# Editing a minibinder against a periplasmic heavy metal sensor from Burkholderiales

Target: MQPWLKRTFVGVFGASALLGGVTACSYTQHRHGGWSSAGHEDAVRFKERAVDKVAARLALDAAQKAKLAVLVDRLQEQRLALRGSTDPRTELASLIGDETFDRWHAQDLVNAKLQAVRDKSPQVIAALAEFYDGLKPEQQQKVRDYLQRGRSWHH

Starting binder: DDDDDDDDEDAKFFYKYATDSTGEIYEAAALLALVSNDEEAKKLVPTYKLQARFQASIGLFFVAVAKGD

In silico complex, binder last:
Amino acid sequence: MQPWLKRTFVGVFGASALLGGVTACSYTQHRHGGWSSAGHEDAVRFKERAVDKVAARLALDAAQKAKLAVLVDRLQEQRLALRGSTDPRTELASLIGDETFDRWHAQDLVNAKLQAVRDKSPQVIAALAEFYDGLKPEQQQKVRDYLQRGRSWHH
Amino acid sequence: DDDDDDDDEDAKFFYKYATDSTGEIYEAAALLALVSNDEEAKKLVPTYKLQARFQASIGLFFVAVAKGD
């Protein structure tokens, strides 16, 4: 294993372990069923809050709000498909559970992630177009302004 | 009081959504590409990067909306 690859592999697991450690400390009292339930509850809560906030800020009418709700659904379906059905730590552990790296399982995971992107992207793009194209020009400008504002925090 | 908590909770929740999605998708793509040493995995890296940036932008858009500024 090349030193750079080993450092990258350790870095990825180290970051995951850090996040897992913080989550474990904060989530210990909420660990019972909360991982799966929290994921479902978070998705439902995200959709409700996200749709309501955008509708208020952009002054969406009922038809526009409905298109936004569809878009959020498609985004959440894509997110779920990309994450997979199992805990990410369990997926990664299955690749290194033996003395040799499980190259066959790794290839299956790569193929599954690629398939998820290919399967879900068309409907996300369509829902985005339906929502955005249904906005008035001033609403479209607010979308662009909020996108730019959010991106400025990233930089 | 409750309104402040809801808005603050929404912004934190949307931020968590954006960072969790971006980190997991991008880290998974990078890890699988590097360890597989496979040409199909290399082709996947740009798709994951684009998707990760798209998901992050959507999440940060919602954070900006929650803050209202």
């Amino acid at each position: 294993m090349q030193p750079w690859l080993k450092r990258t592999f350790v870095g990825v697991f180290g970051a995951s372990a850090l996040l897992g450690g913080v989550t474990a400390c904060s989530y210990t009292q909420h660990r019972h069923g909360g991982w799966s339930s929290a994921g479902h509850e978070d998705a439902v809560r995200f959709k409700e809050r996200a749709v309501d906030k955008v509708a208020a800020r952009l002054a969406l009418d009922a038809a526009q709000k409905a298109k936004l709700a569809v878009l959020v659904d498609r985004l959440q379906e894509q997110r779920l498909a990309l994450r997979g059905s199992t805990d990410p730590r369990t997926e990664l552990a299955s690749l290194i559970g033996d003395e040799t790296f499980d190259r066959w399982h790794a290839q299956d995971l790569v193929n599954a992630k690629l398939q998820a992107v290919r399967d879900k992207s068309p409907q996300v793009i369509a829902a985005l177009a339906e929502f955005y194209d249904g906005l008035k020009p001033e609403q479209q400008q607010k979308v662009r302004d909020y996108l730019q504002r959010g991106r400025s925090w990233h930089h | 009081d409750d309104d402040d908590d809801d808005d603050d909770e929404d912004a934190k929740f949307f931020y968590k959504y954006a960072t969790d999605s971006t980190g997991e998708i991008y880290e998974a793509a990078a890890l699988l590409a590097l360890v597989s040493n496979d040409e199909e995995a290399k082709k996947l890296v740009p798709t994951y990067k684009l998707q990760a940036r798209f998901q992050a932008s959507i999440g940060l858009f919602f954070v900006a909306v929650a803050k209202g500024d």

All structures and binding effects described here were computed, and none were measured.

## F13Y + E24A + F54I

With F13Y + E24A + F54I, predicted binding came out weaker than for the parent, the starting binder. In the parent, F13 lay against target D42, R45 and F46, E24 formed a salt bridge with target R83, and F54 met target V124 and L128. The mutant could not be placed reliably, and no single edit could be blamed.

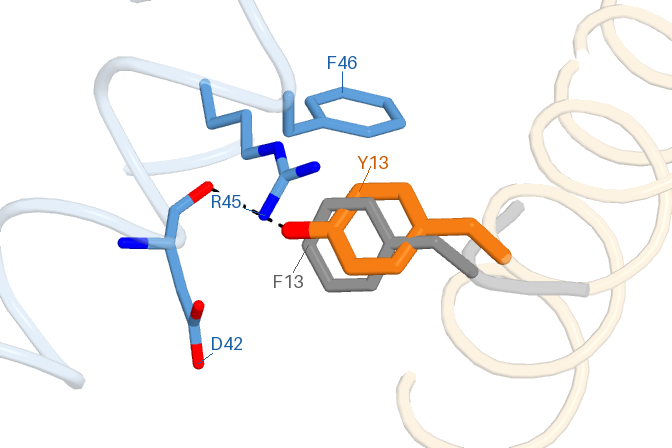
F13Y beside target D42, R45 and F46, with the old side chain gray, the new one orange and target residues blue. These views use one predicted model apiece and draw its polar contacts as dashes; the discussion ignores those that don't recur across predictions.

## L44F

Put simply, L44F left the modelled binder sticking about as well as before. In the second helix, leucine had contacted target L114, and phenylalanine reached V110 as well. This greasy patch seemed to accept the ring without rewarding it.

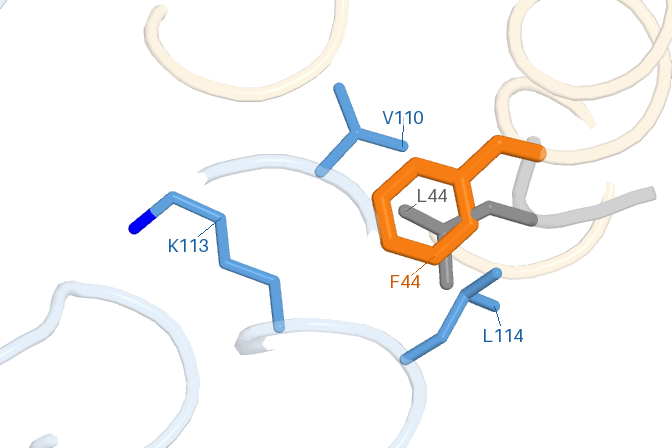
L44F with target V110, K113 and L114.

## F62K

The predicted affinity with F62K trailed the parent's by a wide margin. Binder F62 had nestled against target F46, A50 and V54, and lysine gave no dependable complex. Burying a charge among these nonpolar side chains was probably costly.

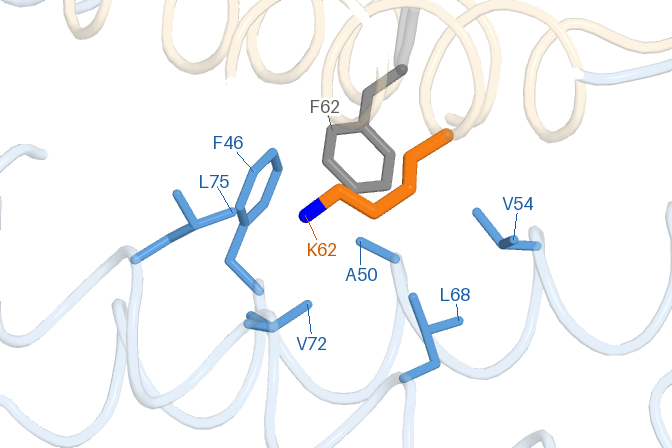
F62K with target F46, A50, V54 and nearby residues.

## F13M

F13M made the computed hold on the target neither noticeably tighter nor looser. Methionine kept target R45 and F46 and traded D42 for R49. As the binder shifted, its D20 gained a salt bridge to target R79 while its S21 lost a hydrogen bond there. An aromatic ring appeared dispensable at position 13.

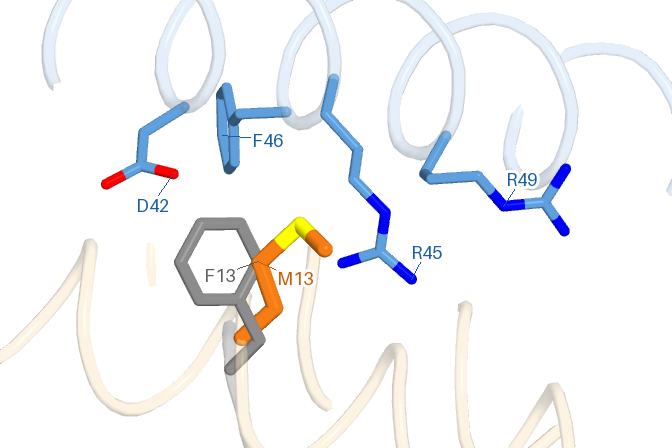
F13M with target D42, R45, F46 and R49.

## S36A

The S36A mutant was predicted to be far better able to bind, and became the parent. Serine, in the loop between the binder's helices, had no steady partner, and alanine only grazed target V110. The binder settled differently, bringing its I25, A41 and Y48 against target R79, V110 and L82, respectively. The gain may have come from that repositioning more than from alanine's own contact.

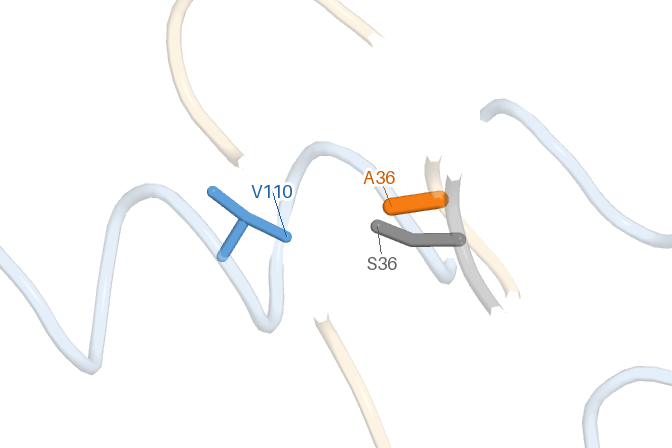
S36A near target V110, with the old binder laid onto the new pose.

## A64R

With A64R, predicted binding came out far weaker than for the parent. Alanine, late in the second helix, had rested against target Y146, R149 and W153. The mutant had no reliable placement, so no new contacts were available to explain the loss.

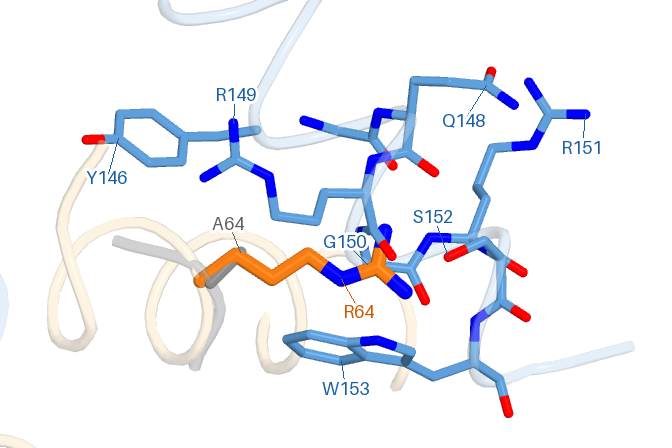
A64R laid onto the earlier design's pose, beside target Y146 through W153.

## Y48W

Y48W made the binder stick much less tightly in the model. Tyrosine had contacted target L82, K113 and V117 and hydrogen-bonded to the target backbone. Tryptophan merely brushed target V110, and the shifted binder lost the contacts of its I25 with target R79 and its A41 with target V110. The larger ring system probably did not fit the site.

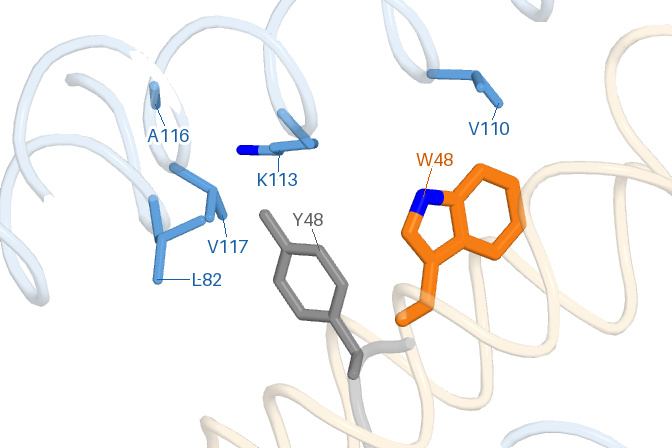
Y48W with target L82, V110, K113 and V117.

## L60S

The computed affinity with L60S fell far below the parent's. Like leucine, serine touched target G150, and it added a hydrogen bond to H154. However, the binder moved, and its A41 and L44 lost target V110. One polar contact apparently could not replace a larger nonpolar side chain.

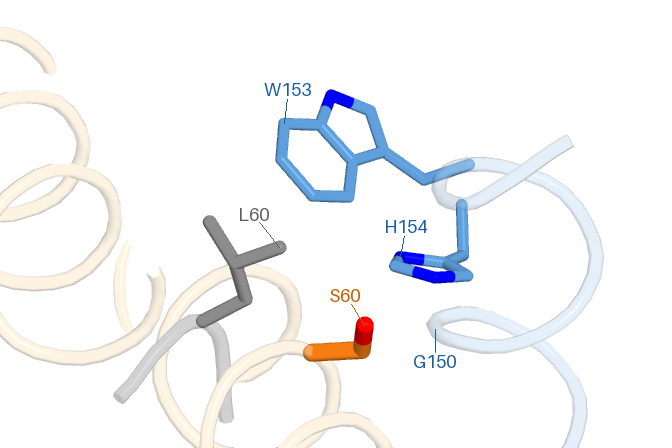
L60S with target G150, W153 and H154.

## F61H

F61H left the predicted hold on the target much looser. Binder F61 had sat against target V143, Y146 and L147, and histidine yielded no trustworthy complex. A smaller, more polar ring likely suited this hydrophobic surface poorly.

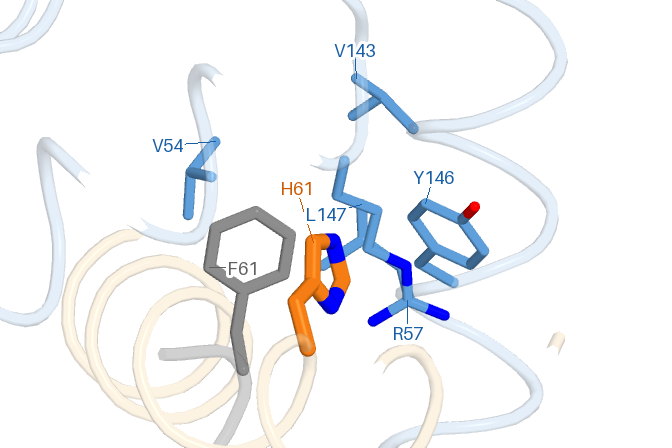
F61H with target V143, Y146, L147 and nearby residues.

## D20H + Q51N + L60Q

The D20H + Q51N + L60Q mutant was expected to be less able to bind than the parent. Binder position 20 stayed marginal, and Q60 retained target G150. Binder Q51 had hydrogen-bonded to target Q78 and contacted L82 and V117, whereas the shorter asparagine only skimmed Q78 and S121. Lost reach was a plausible cause, though the edits were not separated.

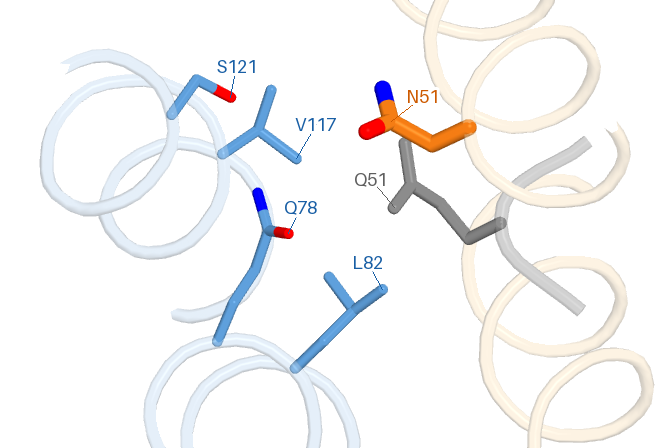
Q51N with target Q78, L82, V117 and S121.

## Q51I

With Q51I, modelled binding came out far weaker than for the parent. No reliable complex emerged to replace glutamine's contacts with target Q78, L82 and V117. Isoleucine cannot hydrogen-bond through its side chain, so together with the asparagine mutant this suggested a need for both length and a polar tip.

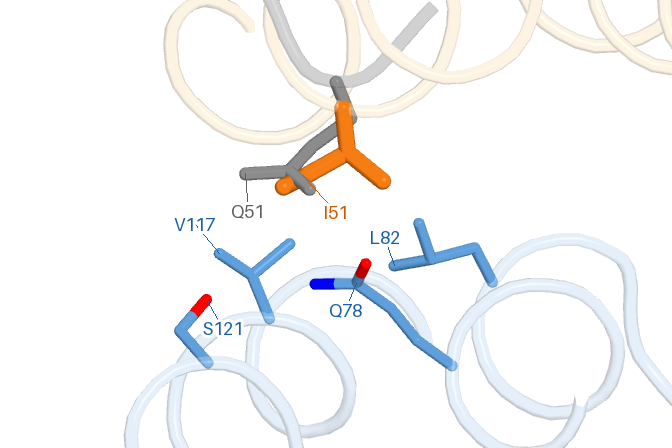
Q51I laid onto the earlier design's pose, with target Q78, L82, V117 and S121.

## D20Y

Put simply, D20Y made the binder stick less tightly in the prediction. Aspartate, in the first helix, had only grazed target H30, and tyrosine found no steady partner. The binder shifted and its E24 lost the salt bridge to target R83, so the cost may have been indirect.

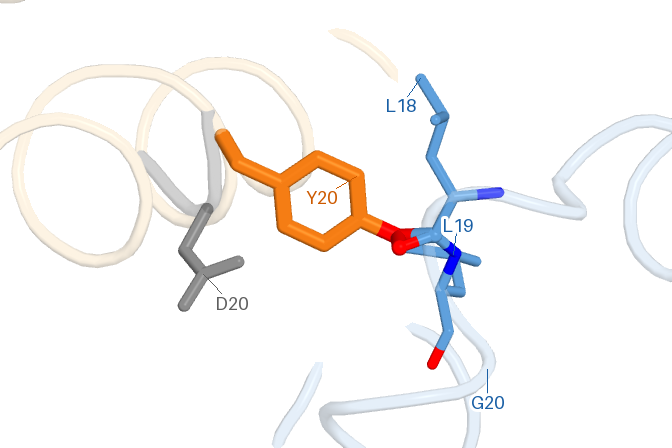
D20Y near target L18, L19 and G20, with the old binder laid onto the new pose.

## I25L + L32W + F54T

The predicted affinity with I25L + L32W + F54T lagged far behind the parent's. Binder L25 kept target L82 but lost R79, W32 moved from target L109 and K113 to A106 and V110, and T54 gave up target L75 and V124. The salt bridge from binder E24 to target R83 also broke. Added bulk at 32 or lost nonpolar surface at 54 could each have contributed.

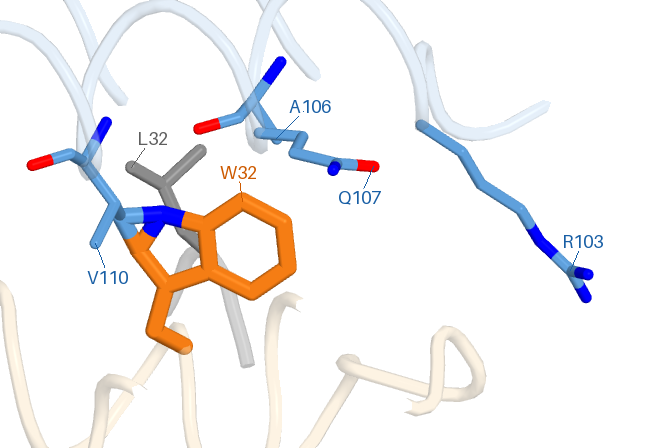
L32W near target R103, A106, Q107 and V110, with the old binder laid onto the new pose.

## D69Q

D69Q tightened the computed hold on the target, and this mutant became the parent. The binder's terminal aspartate had leaned on target R149, while glutamine only lightly touched Y146 and R149. In the shifted complex, binder L31 gained target E91, but several other contacts disappeared. The contacts did not explain why removing a negative charge beside an arginine helped.

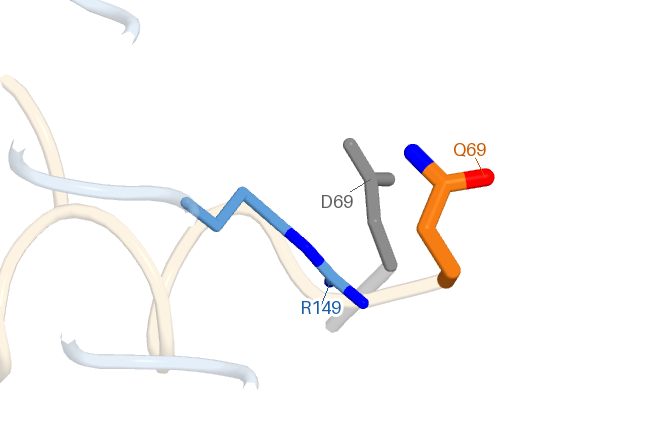
D69Q beside target R149.

## D6E + A41R + Y48M

The D6E + A41R + Y48M mutant was predicted to be better able to bind, and all three edits were carried forward. Binder E6 came just within reach of target K53, which D6 had not, and R41 lost alanine's faint contact with target V110. Binder M48 kept target L82 and K113 but not V117 or tyrosine's backbone hydrogen bond. Elsewhere, binder Y26, L32 and E40 gained target A15, L109 and V110, respectively. Flexible methionine may have fitted where tryptophan had not, but no edit could be credited alone.

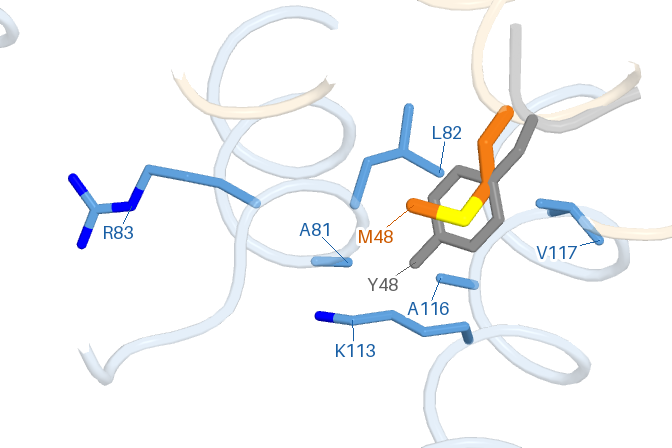
Y48M with target L82, K113, V117 and nearby residues.

## V65Y

With V65Y, predicted binding came out far weaker than for the parent. Binder V65 had been tucked among target K53, V54, R57 and Y146, with its backbone hydrogen-bonded to R57. The mutant could not be positioned with any certainty, probably because tyrosine overfilled this space.

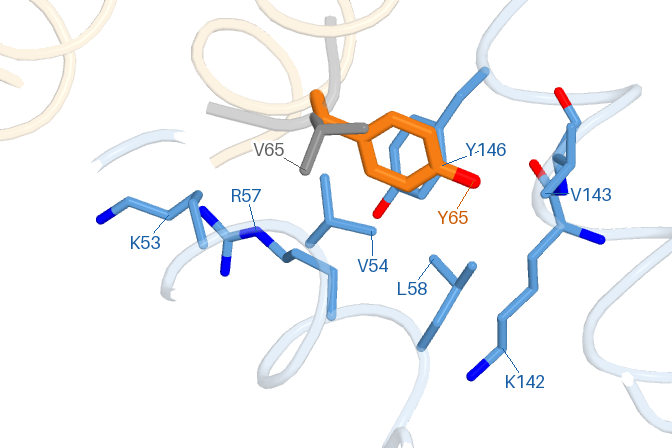
V65Y laid onto the earlier design's pose, with target K53, V54, R57 and Y146.

## A64R on the updated parent

This time, A64R left the modelled binder sticking about as well as its parent, and was not kept. Arginine preserved alanine's contacts with target Y146 and R149 and hydrogen-bonded to the backbone of Y146 and L147. Meanwhile, binder L60 lost target G150 and binder V63 lost target W153, perhaps offsetting the gain. The contrast with its earlier large loss suggested that this edit depended on the rest of the binder.

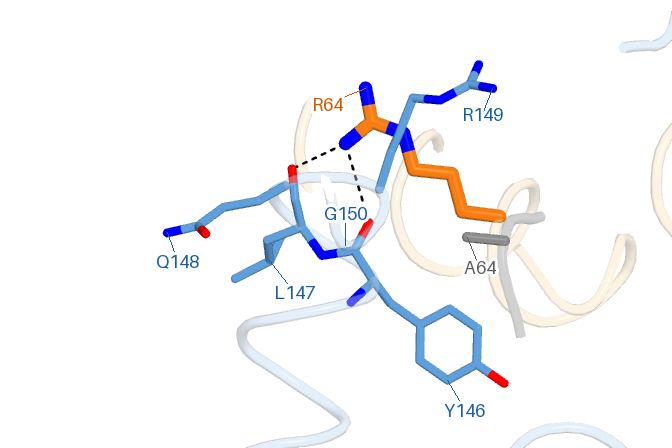
A64R beside target Y146 through G150.

## V35I

The predicted affinity with V35I roughly equalled the parent's. At the end of the first helix, valine had only skimmed target L95, F101, A106 and V110, while isoleucine made fuller contact with L95, A106, L109 and V110. Binder Y26 lost target A15, and the extra nonpolar contact brought no evident net benefit.

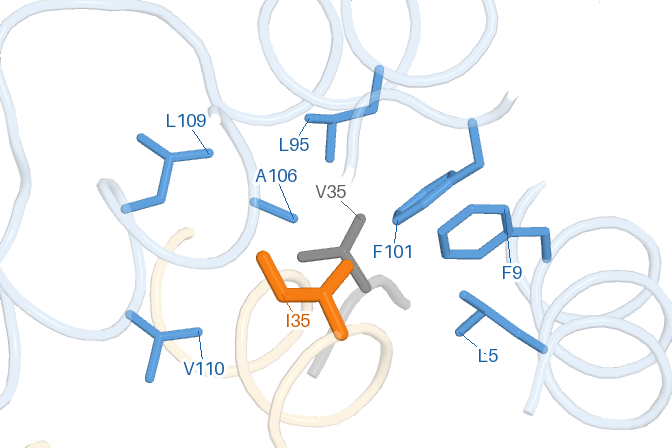
V35I with target L95, F101, A106, L109 and V110.

## E24Q + F54M + L60F

E24Q + F54M + L60F left the computed hold on the target about unchanged. Binder Q24 still lay against target W35 and R83 but lost the salt bridge, and M54 lost target V124. Binder F60 added target W153 and H154 to G150. Gains and losses may have cancelled, or each may have been small.

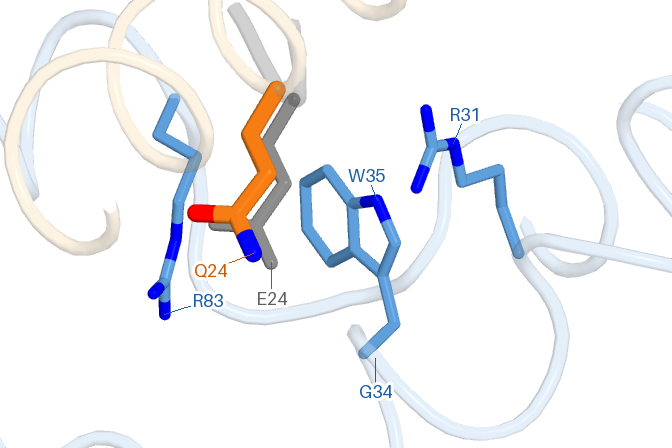
E24Q with target R31, G34, W35 and R83.

## The resulting design

The best design carried D6E + S36A + A41R + Y48M + D69Q. It was predicted to bind far better than the starting binder, with a confidently modelled interface.

Final binder: DDDDDEDDEDAKFFYKYATDSTGEIYEAAALLALVANDEERKKLVPTMKLQARFQASIGLFFVAVAKGQ

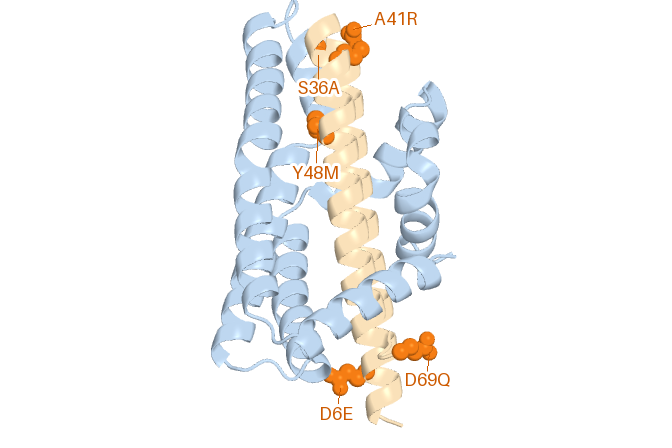
The final complex, with the target pale blue, the binder pale orange and side chains that differ from the start as orange spheres.

## What the predictions favored for this target

The predictions favored a hydrophobic anchor late in the binder's second helix: F61 against target V143, Y146 and L147, F62 against target F46, A50 and V54, and a compact V65 between target V54 and Y146. Binder position 60 did best with a sizeable nonpolar side chain. Earlier in that helix, they favored glutamine at 51, near target Q78 and V117, and methionine or tyrosine at 48, against target L82 and K113. Alanine in the loop at 36 gave the largest single gain, and glutamine was preferred to aspartate at 69.

In the first helix, binder D7, D10, E24 and E27 paired with target lysine and arginine side chains, and binder F14 and Y17 covered target F46, although none was tested alone. Binder positions 13, 35 and 44 tolerated other hydrophobic residues without gain.

The predictions disfavored polar or charged replacements at binder positions 60 to 62, larger aromatics at 48 and 65, isoleucine at 51 and tyrosine at 20. Arginine at 64 was neutral at best, and extra contacts alone did not ensure stronger predicted binding.